Interviewer: Which surface of SepF, a cell division protein from Euryarchaeota, does this antibody cover? Here are the two sequences we begin from.
Target, SepF: MPKWFSKSSEDAGSKLDEYKEIDLSEYEMENDVRMYVKFGKISEINEIPTVKREIFEGNIVIIDISLLKNDEIVMKRLLRELKMIVEDINGDIAGVGENYIVVTPKSIKIDRNKLFGGRI
Starting binder, heavy then light variable domain: VH: QVQLVQSGAEVKKPGASVKVSCKVSGYDFTLQNMHWVRQAPGKGLEWMGGFDRLRGKPIYAQKFQGRVTMTEDTSTDTAYMELSSLRSEDTAVYYCATSGALKLYNIYLDPWGQGTLVTVSS VL: QSVVTQPPSVSAAPGQKVTISCSGSSSNIGKNDVSWYQQLPGTAPKLLIYDDDKRPSGIPDRFSGSKSGTSATLGITGLQTGDEADYYCGTWEGNSNDLVFGGGTKLTVL

This is the structural model for those sequences.
Amino acid sequence: MPKWFSKSSEDAGSKLDEYKEIDLSEYEMENDVRMYVKFGKISEINEIPTVKREIFEGNIVIIDISLLKNDEIVMKRLLRELKMIVEDINGDIAGVGENYIVVTPKSIKIDRNKLFGGRI
Amino acid sequence: QVQLVQSGAEVKKPGASVKVSCKVSGYDFTLQNMHWVRQAPGKGLEWMGGFDRLRGKPIYAQKFQGRVTMTEDTSTDTAYMELSSLRSEDTAVYYCATSGALKLYNIYLDPWGQGTLVTVSS
Amino acid sequence: QSVVTQPPSVSAAPGQKVTISCSGSSSNIGKNDVSWYQQLPGTAPKLLIYDDDKRPSGIPDRFSGSKSGTSATLGITGLQTGDEADYYCGTWEGNSNDLVFGGGTKLTVL
């Protein structure tokens, strides 16, 4: 079973860490990581290629757009670029809350049903 | 000032199709999801579907799946709803209305078009 | 056959207050934000309340929204004859992936 978000130092030298490894499959190393969730606060258009690269590498990207959302020209450019890459890789994209865009790689869908009530 | 302006009233025979247009002016069409809602005379509001702008795909209400097609032309900021195999019970006012394209969980419709009366009669 | 229900009519005198209920389930109102729409005779619907309890610009504060569990309520105080309209709640239904409306409530100001 993959442990995608688990990171541990194998050179910690702890007896407790050793026992955890025996009981659990929590000793995940970085080379067992299938993907990352990457966060970024975008401030300008020239940062878009970095976002696209992360998506191509198979990562989930969460973009804070609070600095850009009132600039229609930049937002239109950003959304066009993100839509193109999402279509190319058959990923998914959605806005969450007022300030965030979530982008997912192939085979990962953003569920339109919230887990719980309450405003996001 | 943001406006949704719809095409004019239509009279159709049973079995025909109708295509209603909705032109957006006053702000960026690409930041909005377009929805279509109809209202039969004396009846309530019925959601027909919407166009998910970010995904470039429509989502159709189950009742209309197979009869409705929703498309958009971003070069003219115009959305279209086509309803086929018309019946007399499709007689209604058809509204377009928008929601924010970035609003996955906070869906509400504002503004609304003026409505397009489609009458289906023999 | 709406999955979200409203009383078909309510009435009150000018200056009074009225509430309009919107009853749903855990798959719609219980999870998702409620919006309210006013439809004056012969016109398109107009947004009154979004995100359960927020008013868009230009809507007076005598209109209010609230939600508890799977039920939502539109409140109108200081009733005016111009408030005679049909009122609809709307919300997302997660089981069918539909935007659903209540059946509407006709408000009469006597």
């Amino acid at each position: 079973m993959p442990k995608w978000f688990s990171k541990s130092s194998e050179d910690a030298g702890s007896k407790l860490d050793e026992y955890k490894e025996i009981d659990l499959s929590e000793y995940e190393m970085e080379n067992d990581v299938r993907m990352y969730v990457k966060f970024g606060k975008i401030s300008e258009i020239n940062e878009i290629p970095t976002v696209k690269r992360e998506i191509f590498e198979g990562n989930i990207v969460i973009i804070d757009i609070s600095l850009l959302k009132n600039d229609e020209i930049v937002m239109k450019r950003l959304l066009r670029e993100l839509k193109m890459i999402v279509e190319d890789i058959n990923g998914d994209i959605a806005g969450v809350g007022e300030n965030y865009i979530v982008v997912t790689p192939k085979s990962i869908k953003i569920d339109r049903n919230k887990l719980f009530g309450g405003r996001i | 000032q943001v406006q949704l302006v719809q095409s004019g009233a239509e009279v159709k025979k049973p079995g025909a199709s109708v295509k209603v247009s909705c032109k957006v002016s006053g702000y960026d069409f690409t930041l909005q999801n377009m929805h279509w809602v109809r209202q039969a005379p004396g009846k309530g509001l019925e959601w027909m579907g919407g166009f998910d702008r970010l995904r470039g795909k429509p989502i159709y209400a189950q009742k209309f799946q197979g009869r409705v097609t929703m498309t958009e032309d971003t070069s003219t900021d115009t959305a279209y709803m086509e309803l086929s195999s018309l019946r007399s019970e499709d007689t209604a006012v058809y509204y377009c209305a928008t929601s924010g394209a970035l609003k996955l969980y906070n869906i509400y419709l504002d503004p609304w078009g003026q409505g397009t009366l489609v009458t289906v009669s023999s | 056959q709406s999955v979200v229900t409203q009383p078909p009519s309510v009435s009150a005198a000018p200056g009074q207050k009225v509430t309009i209920s919107c009853s749903g389930s855990s798959s719609n109102i219980g999870k998702n934000d409620v919006s309210w729409y006013q439809q004056l005779p012969g016109t398109a619907p107009k947004l009154l309340i979004y995100d359960d309890d927020k008013r868009p610009s230009g809507i007076p504060d005598r209109f209010s929204g609230s939600k508890s569990g799977t039920s939502a309520t539109l409140g109108i105080t200081g009733l005016q004859t111009g408030d005679e309209a049909d009122y609809y709640c709307g919300t997302w239904e997660g089981n069918s992936n539909d935007l659903v409306f209540g059946g509407g409530t006709k408000l009469t100001v006597l």

Designer: It covers a patch built from three parts: a helix running from Lys69 to Lys83, strand residues Asp92 to Val96 with Tyr100 and Ile101 nearby, and a loop from Ile110 to Ile120. Greasy residues such as Leu79, Ile93 and Ala94 sit among many positive charges, including Lys76, Arg112, Lys114 and Arg119, with a few acids, chiefly Glu72, Asp92 and Glu98. The heavy chain covers the helix and strands and reaches into the loop, while the light chain stays on the loop. In the starting model, heavy Leu54 rests against the target's Leu79, heavy Arg55 pairs with Asp92, heavy Leu102, Leu104 and Tyr105 fill the middle, and light Asp53 pairs with Arg119. Residues are numbered sequentially along each chain, not by an antibody scheme. Every structure, contact and binding effect we discuss is inferred by computation, not observed.

Interviewer: The first candidate has one swap, light Lys31→Ala, in the first light-chain loop. How does it compare with the starting design?

Designer: It is about as likely to bind, by the model, so the starting design remains the working design. Lys31 makes two hydrogen bonds to the target's Lys114, one from its own backbone and one from its side chain to the target's backbone. Alanine keeps the first and loses the second, and light Lys54 also loses its contact with Arg119. A plausible reading is that a positive side chain adds little beside a positive Lys114.

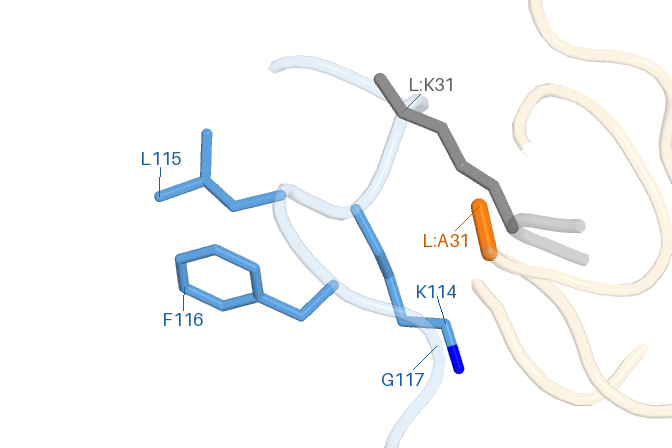
Light Lys31→Ala beside the target's Lys114, Leu115, Phe116 and Gly117, with the old side chain in gray, the new one in orange and the target's residues in blue. Each close-up shows one of several predicted models, with close polar atoms joined by dashes; the discussion ignores those that don't recur across predictions.

Interviewer: The next candidate pairs heavy Asp28→Ile, in the first heavy loop, with heavy Tyr105→Phe, in the third. What happens?

Designer: This pair is predicted to bind better than the starting design, and it becomes the working design. Asp28 only brushes the target's Glu72 and Lys76, whereas Ile28 settles against Glu72. At 105, phenylalanine gives up tyrosine's hydrogen bond to the backbone of Asp111 but keeps its contacts with Val96, Arg112, Lys114 and Ile120. Perhaps the aromatic ring matters more here than the hydroxyl, though the two swaps arrive together and can't be credited separately.

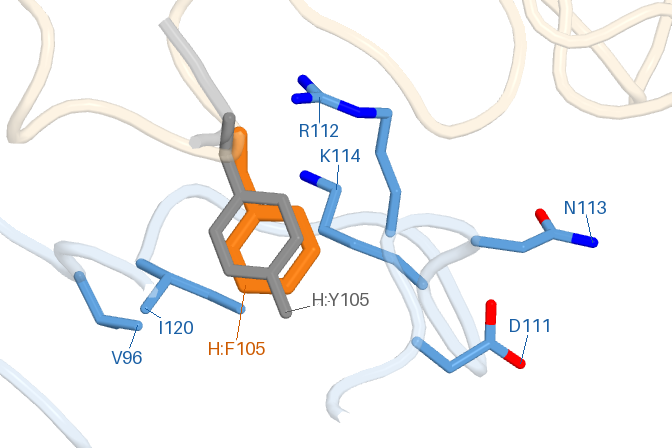
Heavy Tyr105→Phe with the target's Val96, Asp111, Arg112, Asn113, Lys114 and Ile120.

Interviewer: Now heavy Lys103→Arg, also in the third heavy loop. One positive residue replaces another. Does it matter?

Designer: It does: the candidate is superior by the score, and the swap is carried forward. Lys103 lies near the target's Gly95, Gly97 and Glu98 without a firm contact. Arg103 lies against Glu98 and forms a salt bridge with it, and neighboring heavy Leu102 gains contact and a backbone hydrogen bond with the same residue. The likely benefit is that a positive charge now properly engages a negative one.

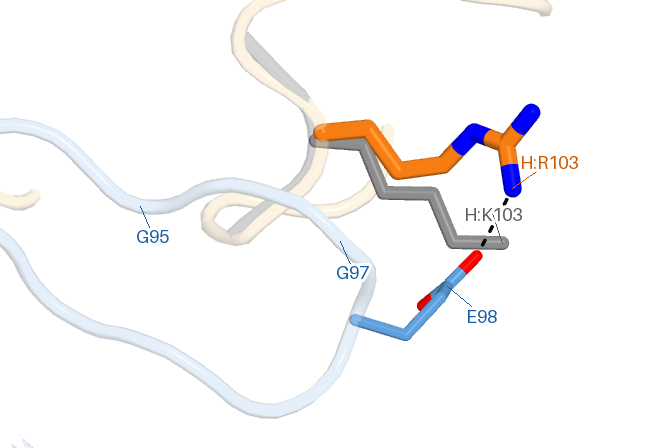
Heavy Lys103→Arg with the target's Gly95, Gly97 and Glu98.

Interviewer: Next come heavy Leu54→Ile, in the second heavy loop, and heavy Ala101→Tyr, in the third. How does that pair fare?

Designer: It is expected to be a far weaker binder, and the working design stands. Leu54 touches the target's Leu79, Ile93 and Ala94, but Ile54 keeps only Ile93. Tyr101 takes up a place on Leu79, where Ala101 merely grazes Gly95. Meanwhile, heavy Leu102 loses Ile65, Lys69 and a backbone bond to Val96. Isoleucine is as greasy as leucine, so shape is the likelier problem at 54, but the tyrosine could equally be to blame.

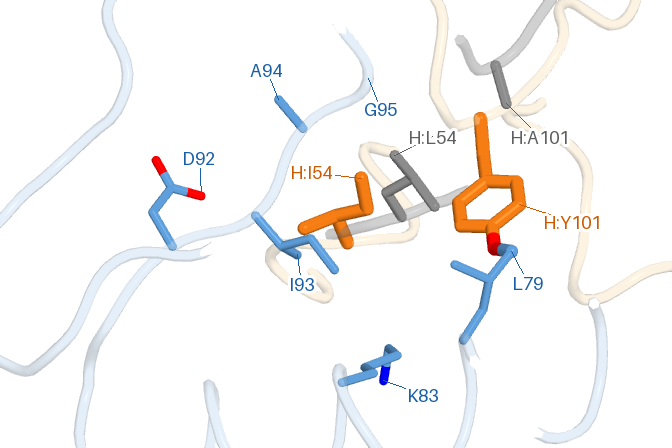
Heavy Leu54→Ile and heavy Ala101→Tyr with the target's Leu79, Lys83, Asp92, Ile93, Ala94 and Gly95.

Interviewer: What about heavy Phe105→His together with light Asp33→Ser, in the first light loop?

Designer: That candidate is less likely to bind, by the model, and is set aside. Phe105 touches the target's Arg112, Lys114 and Ile120, while light Asp33 forms a salt bridge with Arg119. Neither replacement holds a steady contact, and the binder sits differently on the target. The pair probably costs an aromatic contact and a useful negative charge, but which loss weighs more is unknown.

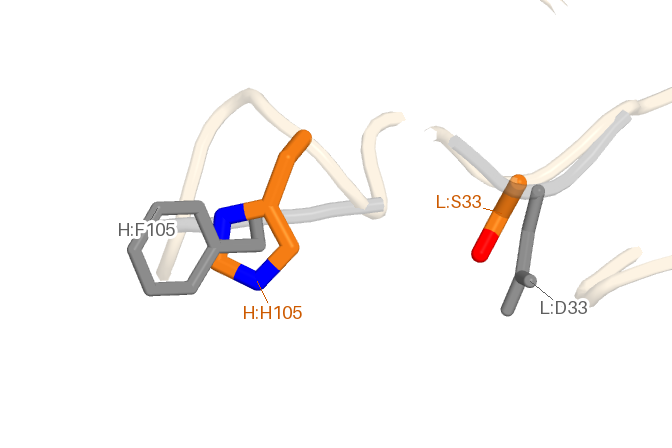
Heavy Phe105→His and light Asp33→Ser, with the old binder laid onto the new pose and no target residue close enough to be drawn.

Interviewer: Then heavy Asn106→Asp, next door in the third heavy loop. It puts a negative charge near Lys114.

Designer: On paper that sounds attractive, yet it is predicted to bind far worse, so Asn106 stays. In the working design, Asn106 hydrogen-bonds to the target's Lys114. With aspartate the model settles on no trustworthy placement, so there are no new contacts to interpret, and simple charge matching doesn't account for the result.

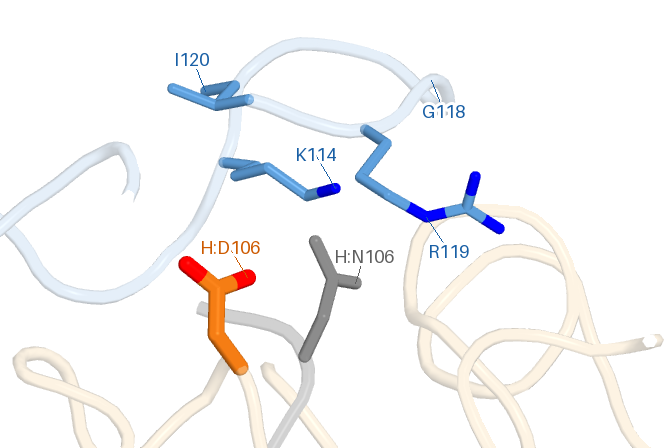
Heavy Asn106→Asp, with the variant laid onto the earlier design's pose, and the target's Lys114, Gly118, Arg119 and Ile120.

Interviewer: On the light chain's third loop, how does Asn95→Tyr do?

Designer: There is no real difference by the score, and the working design is unchanged. Asn95 has only a marginal contact with the target's Asn113, and Tyr95 has no steady one. Little is at stake at this position, which would fit the flat result.

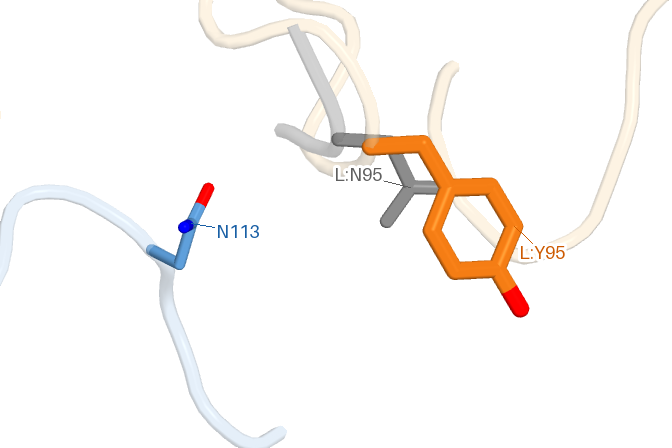
Light Asn95→Tyr with the target's Asn113.

Interviewer: Another pair: heavy Arg55→Gln in the second loop and heavy Leu102→Asn in the third.

Designer: By the model it is far less likely to bind, and neither swap is kept. Arg55 pairs with the target's Asp92 and hydrogen-bonds to the backbone of Ile93 and Ile110, despite sitting near the positive Arg112. Leu102 touches Ile65, Lys69, Gly95, Glu98 and Ile101, with backbone bonds to Val96 and Glu98. The model finds no reliable placement for the candidate. Glutamine lacks arginine's charge and asparagine lacks leucine's greasiness, so either loss may be responsible.

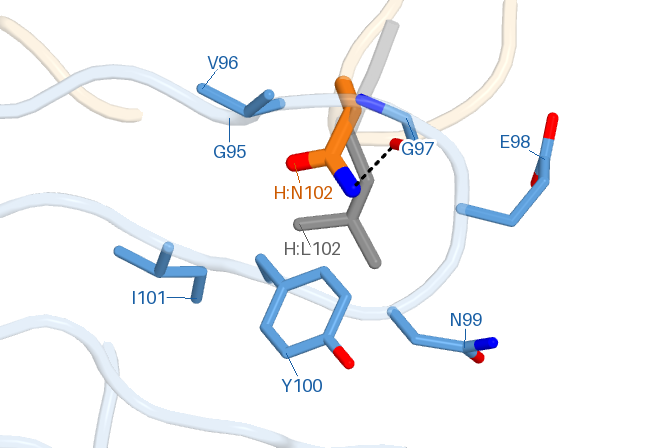
Heavy Leu102→Asn with the target's Gly95, Val96, Gly97, Glu98, Asn99, Tyr100 and Ile101.

Interviewer: Heavy Asn106→Asp returns, this time with light Trp92→Thr in the third light loop. Does the company change anything?

Designer: The candidate is still a poorer predicted binder than the working design, so both original residues stay. This time there is a pose to read: Asp106 forms a salt bridge with the target's Lys114, while Thr92 loses the contact that Trp92 makes with Arg112. Heavy Arg55 also loses its bond to the backbone of Ile93, and heavy Leu102 gives up Lys69 and a backbone bond to Glu98. Losing the large aromatic side chain may contribute, but the contacts don't show why aspartate does poorly.

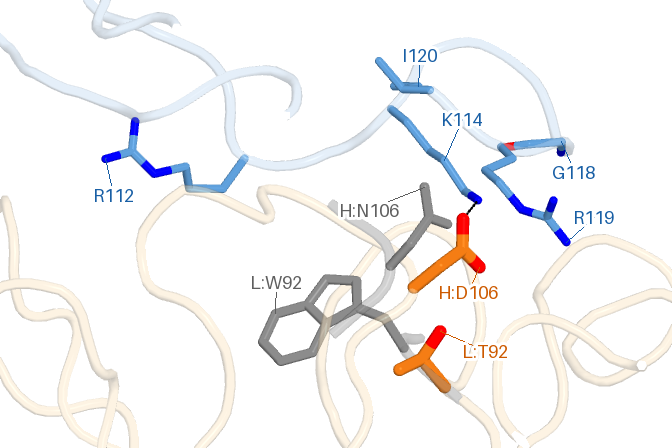
Heavy Asn106→Asp and light Trp92→Thr with the target's Arg112, Lys114, Gly118, Arg119 and Ile120.

Interviewer: Here is a single swap at a familiar position: heavy Leu54→Met.

Designer: It is predicted to bind worse, and leucine is retained. What is curious is that Met54 keeps Leu54's contacts with the target's Leu79, Ile93 and Ala94 and even adds Ile101. The contacts alone therefore don't explain the drop. Since this swap stands alone, it is the clearest sign that the model prefers leucine here.

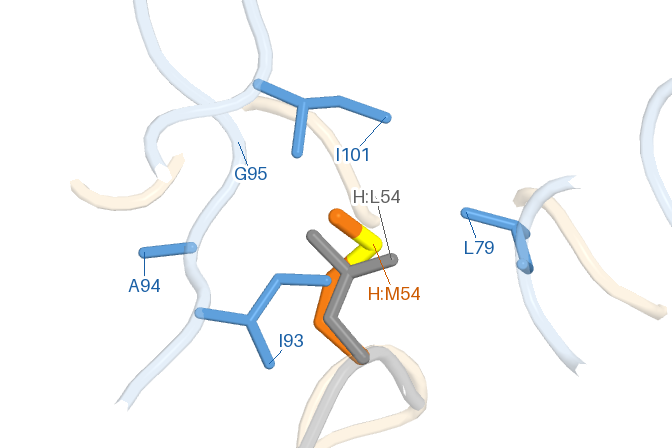
Heavy Leu54→Met with the target's Leu79, Ile93, Ala94, Gly95 and Ile101.

Interviewer: Now heavy Leu102→Thr with light Gly94→Gln, which sits in the third light loop.

Designer: The pair is inferior by the score and goes no further. Thr102 keeps contact with the target's Gly95 but loses Ile65, Lys69, Glu98 and Ile101, in exchange for hydrogen bonds to the backbone of Gly97 and Glu98. On the light chain, Gln94 does gain contact with Asn113 and a bond to the backbone of Lys114. The smaller, more polar threonine probably gives up too much greasy contact, though the glutamine can't be cleared.

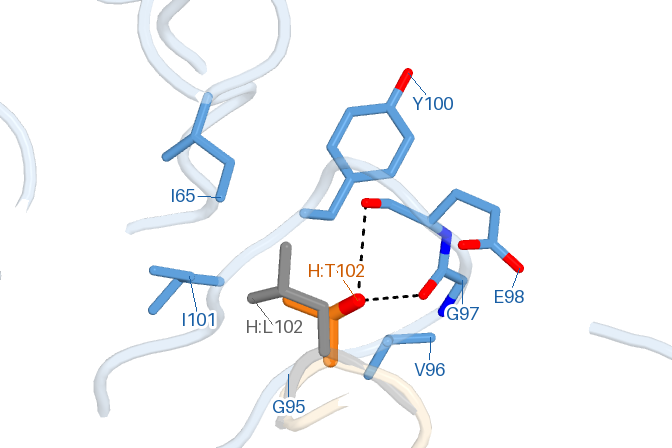
Heavy Leu102→Thr with the target's Ile65, Gly95, Val96, Gly97, Glu98, Tyr100 and Ile101.

Interviewer: Two positions along, heavy Leu104→Tyr. What does an aromatic do there?

Designer: It makes a weaker expected binder, so Leu104 remains. Leu104 touches the target's Ala94, Val96 and Arg112 and makes backbone bonds to Gly95 and Arg112. Tyr104 keeps Ala94, Arg112 and the Arg112 bond, but loses Val96 and the bond to Gly95. Heavy Leu102 and Arg55 lose contacts too. Tyrosine's extra bulk may be hard to fit here.

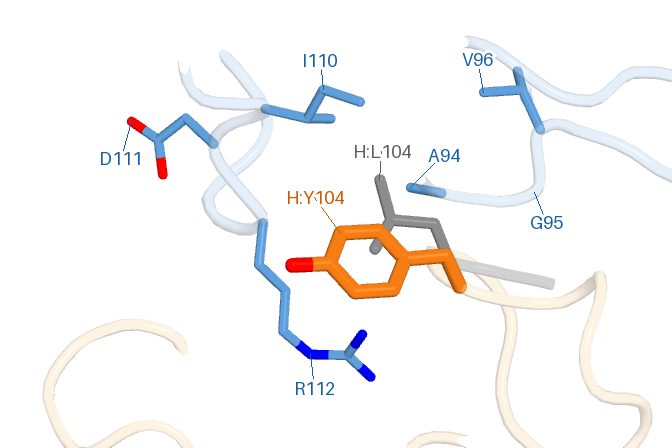
Heavy Leu104→Tyr with the target's Ala94, Gly95, Val96, Ile110, Asp111 and Arg112.

Interviewer: And heavy Thr30→Lys, in the first loop, combined with heavy Leu54→Phe?

Designer: This one is much the poorer predicted binder, and the working design holds. Thr30 rests on the target's Lys76, but Lys30 has no steady contact. Phe54 still touches Leu79 and Ile93 and adds Gly95 and Ile101, but it loses Ala94. Putting a positive lysine near a positive Lys76 is a likely handicap, although the phenylalanine may share the blame.

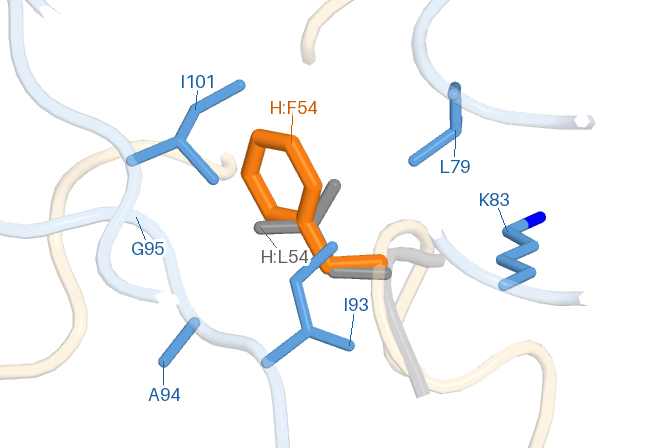
Heavy Leu54→Phe with the target's Leu79, Lys83, Ile93, Ala94, Gly95 and Ile101.

Interviewer: Next, two glycines gain side chains: heavy Gly100→Ser and light Gly94→Asn, each in its chain's third loop.

Designer: The candidate is more likely to bind, by the model, and becomes the working design. Heavy Ser100 just grazes the target's Glu98, where Gly100 has no steady contact. Light Asn94 rests firmly on Asn113, which Gly94 only skims. Heavy Phe105 also reaches Asn113, and light Asp53 gains a salt bridge with Arg119. There are costs: heavy Leu102 loses Ile101, and light Lys31 loses its side-chain bonds. Asn94's added polar contact may help, but the pair can't be split.

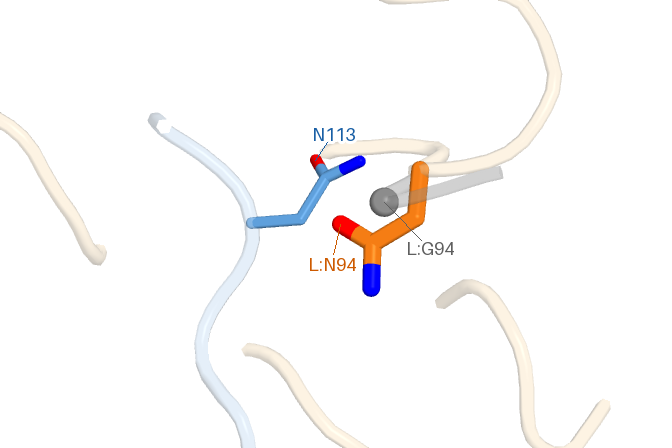
Light Gly94→Asn with the target's Asn113.

Interviewer: What if both chains take a glutamate at position 31, heavy Leu31→Glu and light Lys31→Glu?

Designer: It is predicted to bind far worse, and both swaps are dropped. Heavy Leu31 touches the target's Lys69 and Met75, while light Lys31 keeps its backbone bond to Lys114. With both glutamates, the model gives no dependable pose. Replacing greasy Leu31 with a charged residue beside Met75 is a plausible cause, but light Glu31 may matter as well. The earlier alanine suggests only that the lysine side chain is dispensable, not that glutamate is welcome.

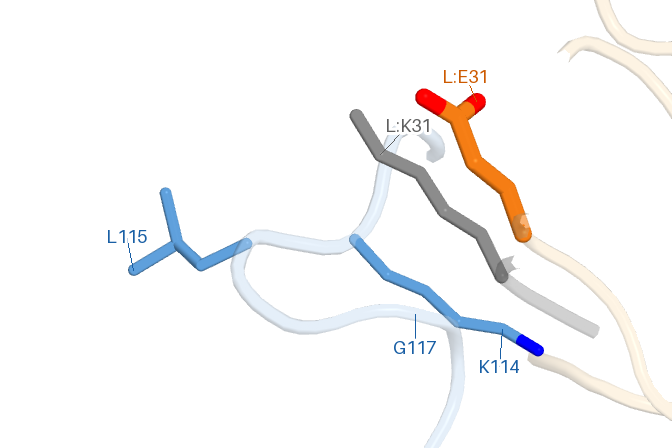
Light Lys31→Glu with the target's Lys114, Leu115 and Gly117.

Interviewer: So which design is the best overall, and what does it contain?

Designer: It is the one with heavy Asp28→Ile, Gly100→Ser, Lys103→Arg and Tyr105→Phe, plus light Gly94→Asn. It is predicted to bind far better than the starting design, and its modelled interface is a confident one.
Best design, heavy then light variable domain: VH: QVQLVQSGAEVKKPGASVKVSCKVSGYIFTLQNMHWVRQAPGKGLEWMGGFDRLRGKPIYAQKFQGRVTMTEDTSTDTAYMELSSLRSEDTAVYYCATSSALRLFNIYLDPWGQGTLVTVSS VL: QSVVTQPPSVSAAPGQKVTISCSGSSSNIGKNDVSWYQQLPGTAPKLLIYDDDKRPSGIPDRFSGSKSGTSATLGITGLQTGDEADYYCGTWENNSNDLVFGGGTKLTVL

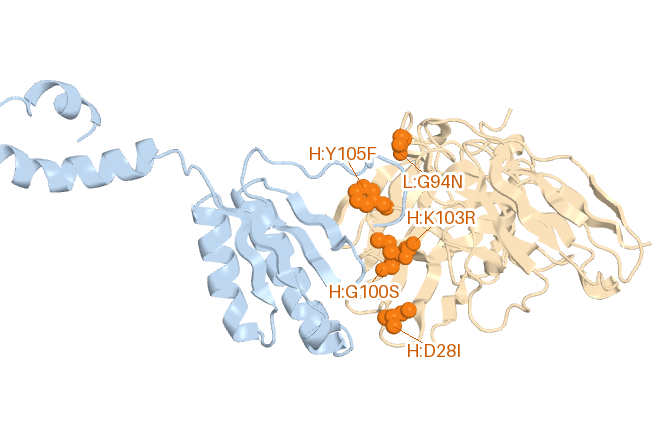
The whole final complex, with the target in pale blue, the binder in pale orange and the side chains that differ from the start as orange spheres.

Interviewer: What, then, does this target want from a binder?

Designer: The predictions favor a greasy heavy-chain center with charges placed around it. Leucine is the best residue tried at heavy 54, against Leu79, Ile93 and Ala94. Methionine alone does worse there, and isoleucine and phenylalanine do worse in pairs. Leucine is also favored at heavy 104, where tyrosine alone loses ground. Heavy 102 appears to want leucine too, since asparagine and threonine both fare worse, though each has a partner swap. At heavy 105 the evidence leans toward an aromatic, with phenylalanine in the best design.

For charge, arginine at heavy 103 is the clearest gain, because it comes alone and meets Glu98. Heavy Arg55 opposite Asp92 looks worth keeping, as does light Asp33 opposite Arg119, but each is tested only within a pair. Light Asp51 and Asp53 also pair with Arg119 in the final model, though neither is ever changed. Asparagine belongs at heavy 106: aspartate does worse both times, even when it pairs with Lys114, so an opposite charge is no guarantee.

At the light-chain edge, asparagine at 94 is promising but unproven on its own, and positions 31 and 95 tolerate the single swaps tried. The predictions advise against polar replacements in the greasy center, and they raise doubts about lysine at heavy 30 and glutamate at position 31 of either chain. They also warn against judging a swap by its contacts alone, as methionine at heavy 54 shows.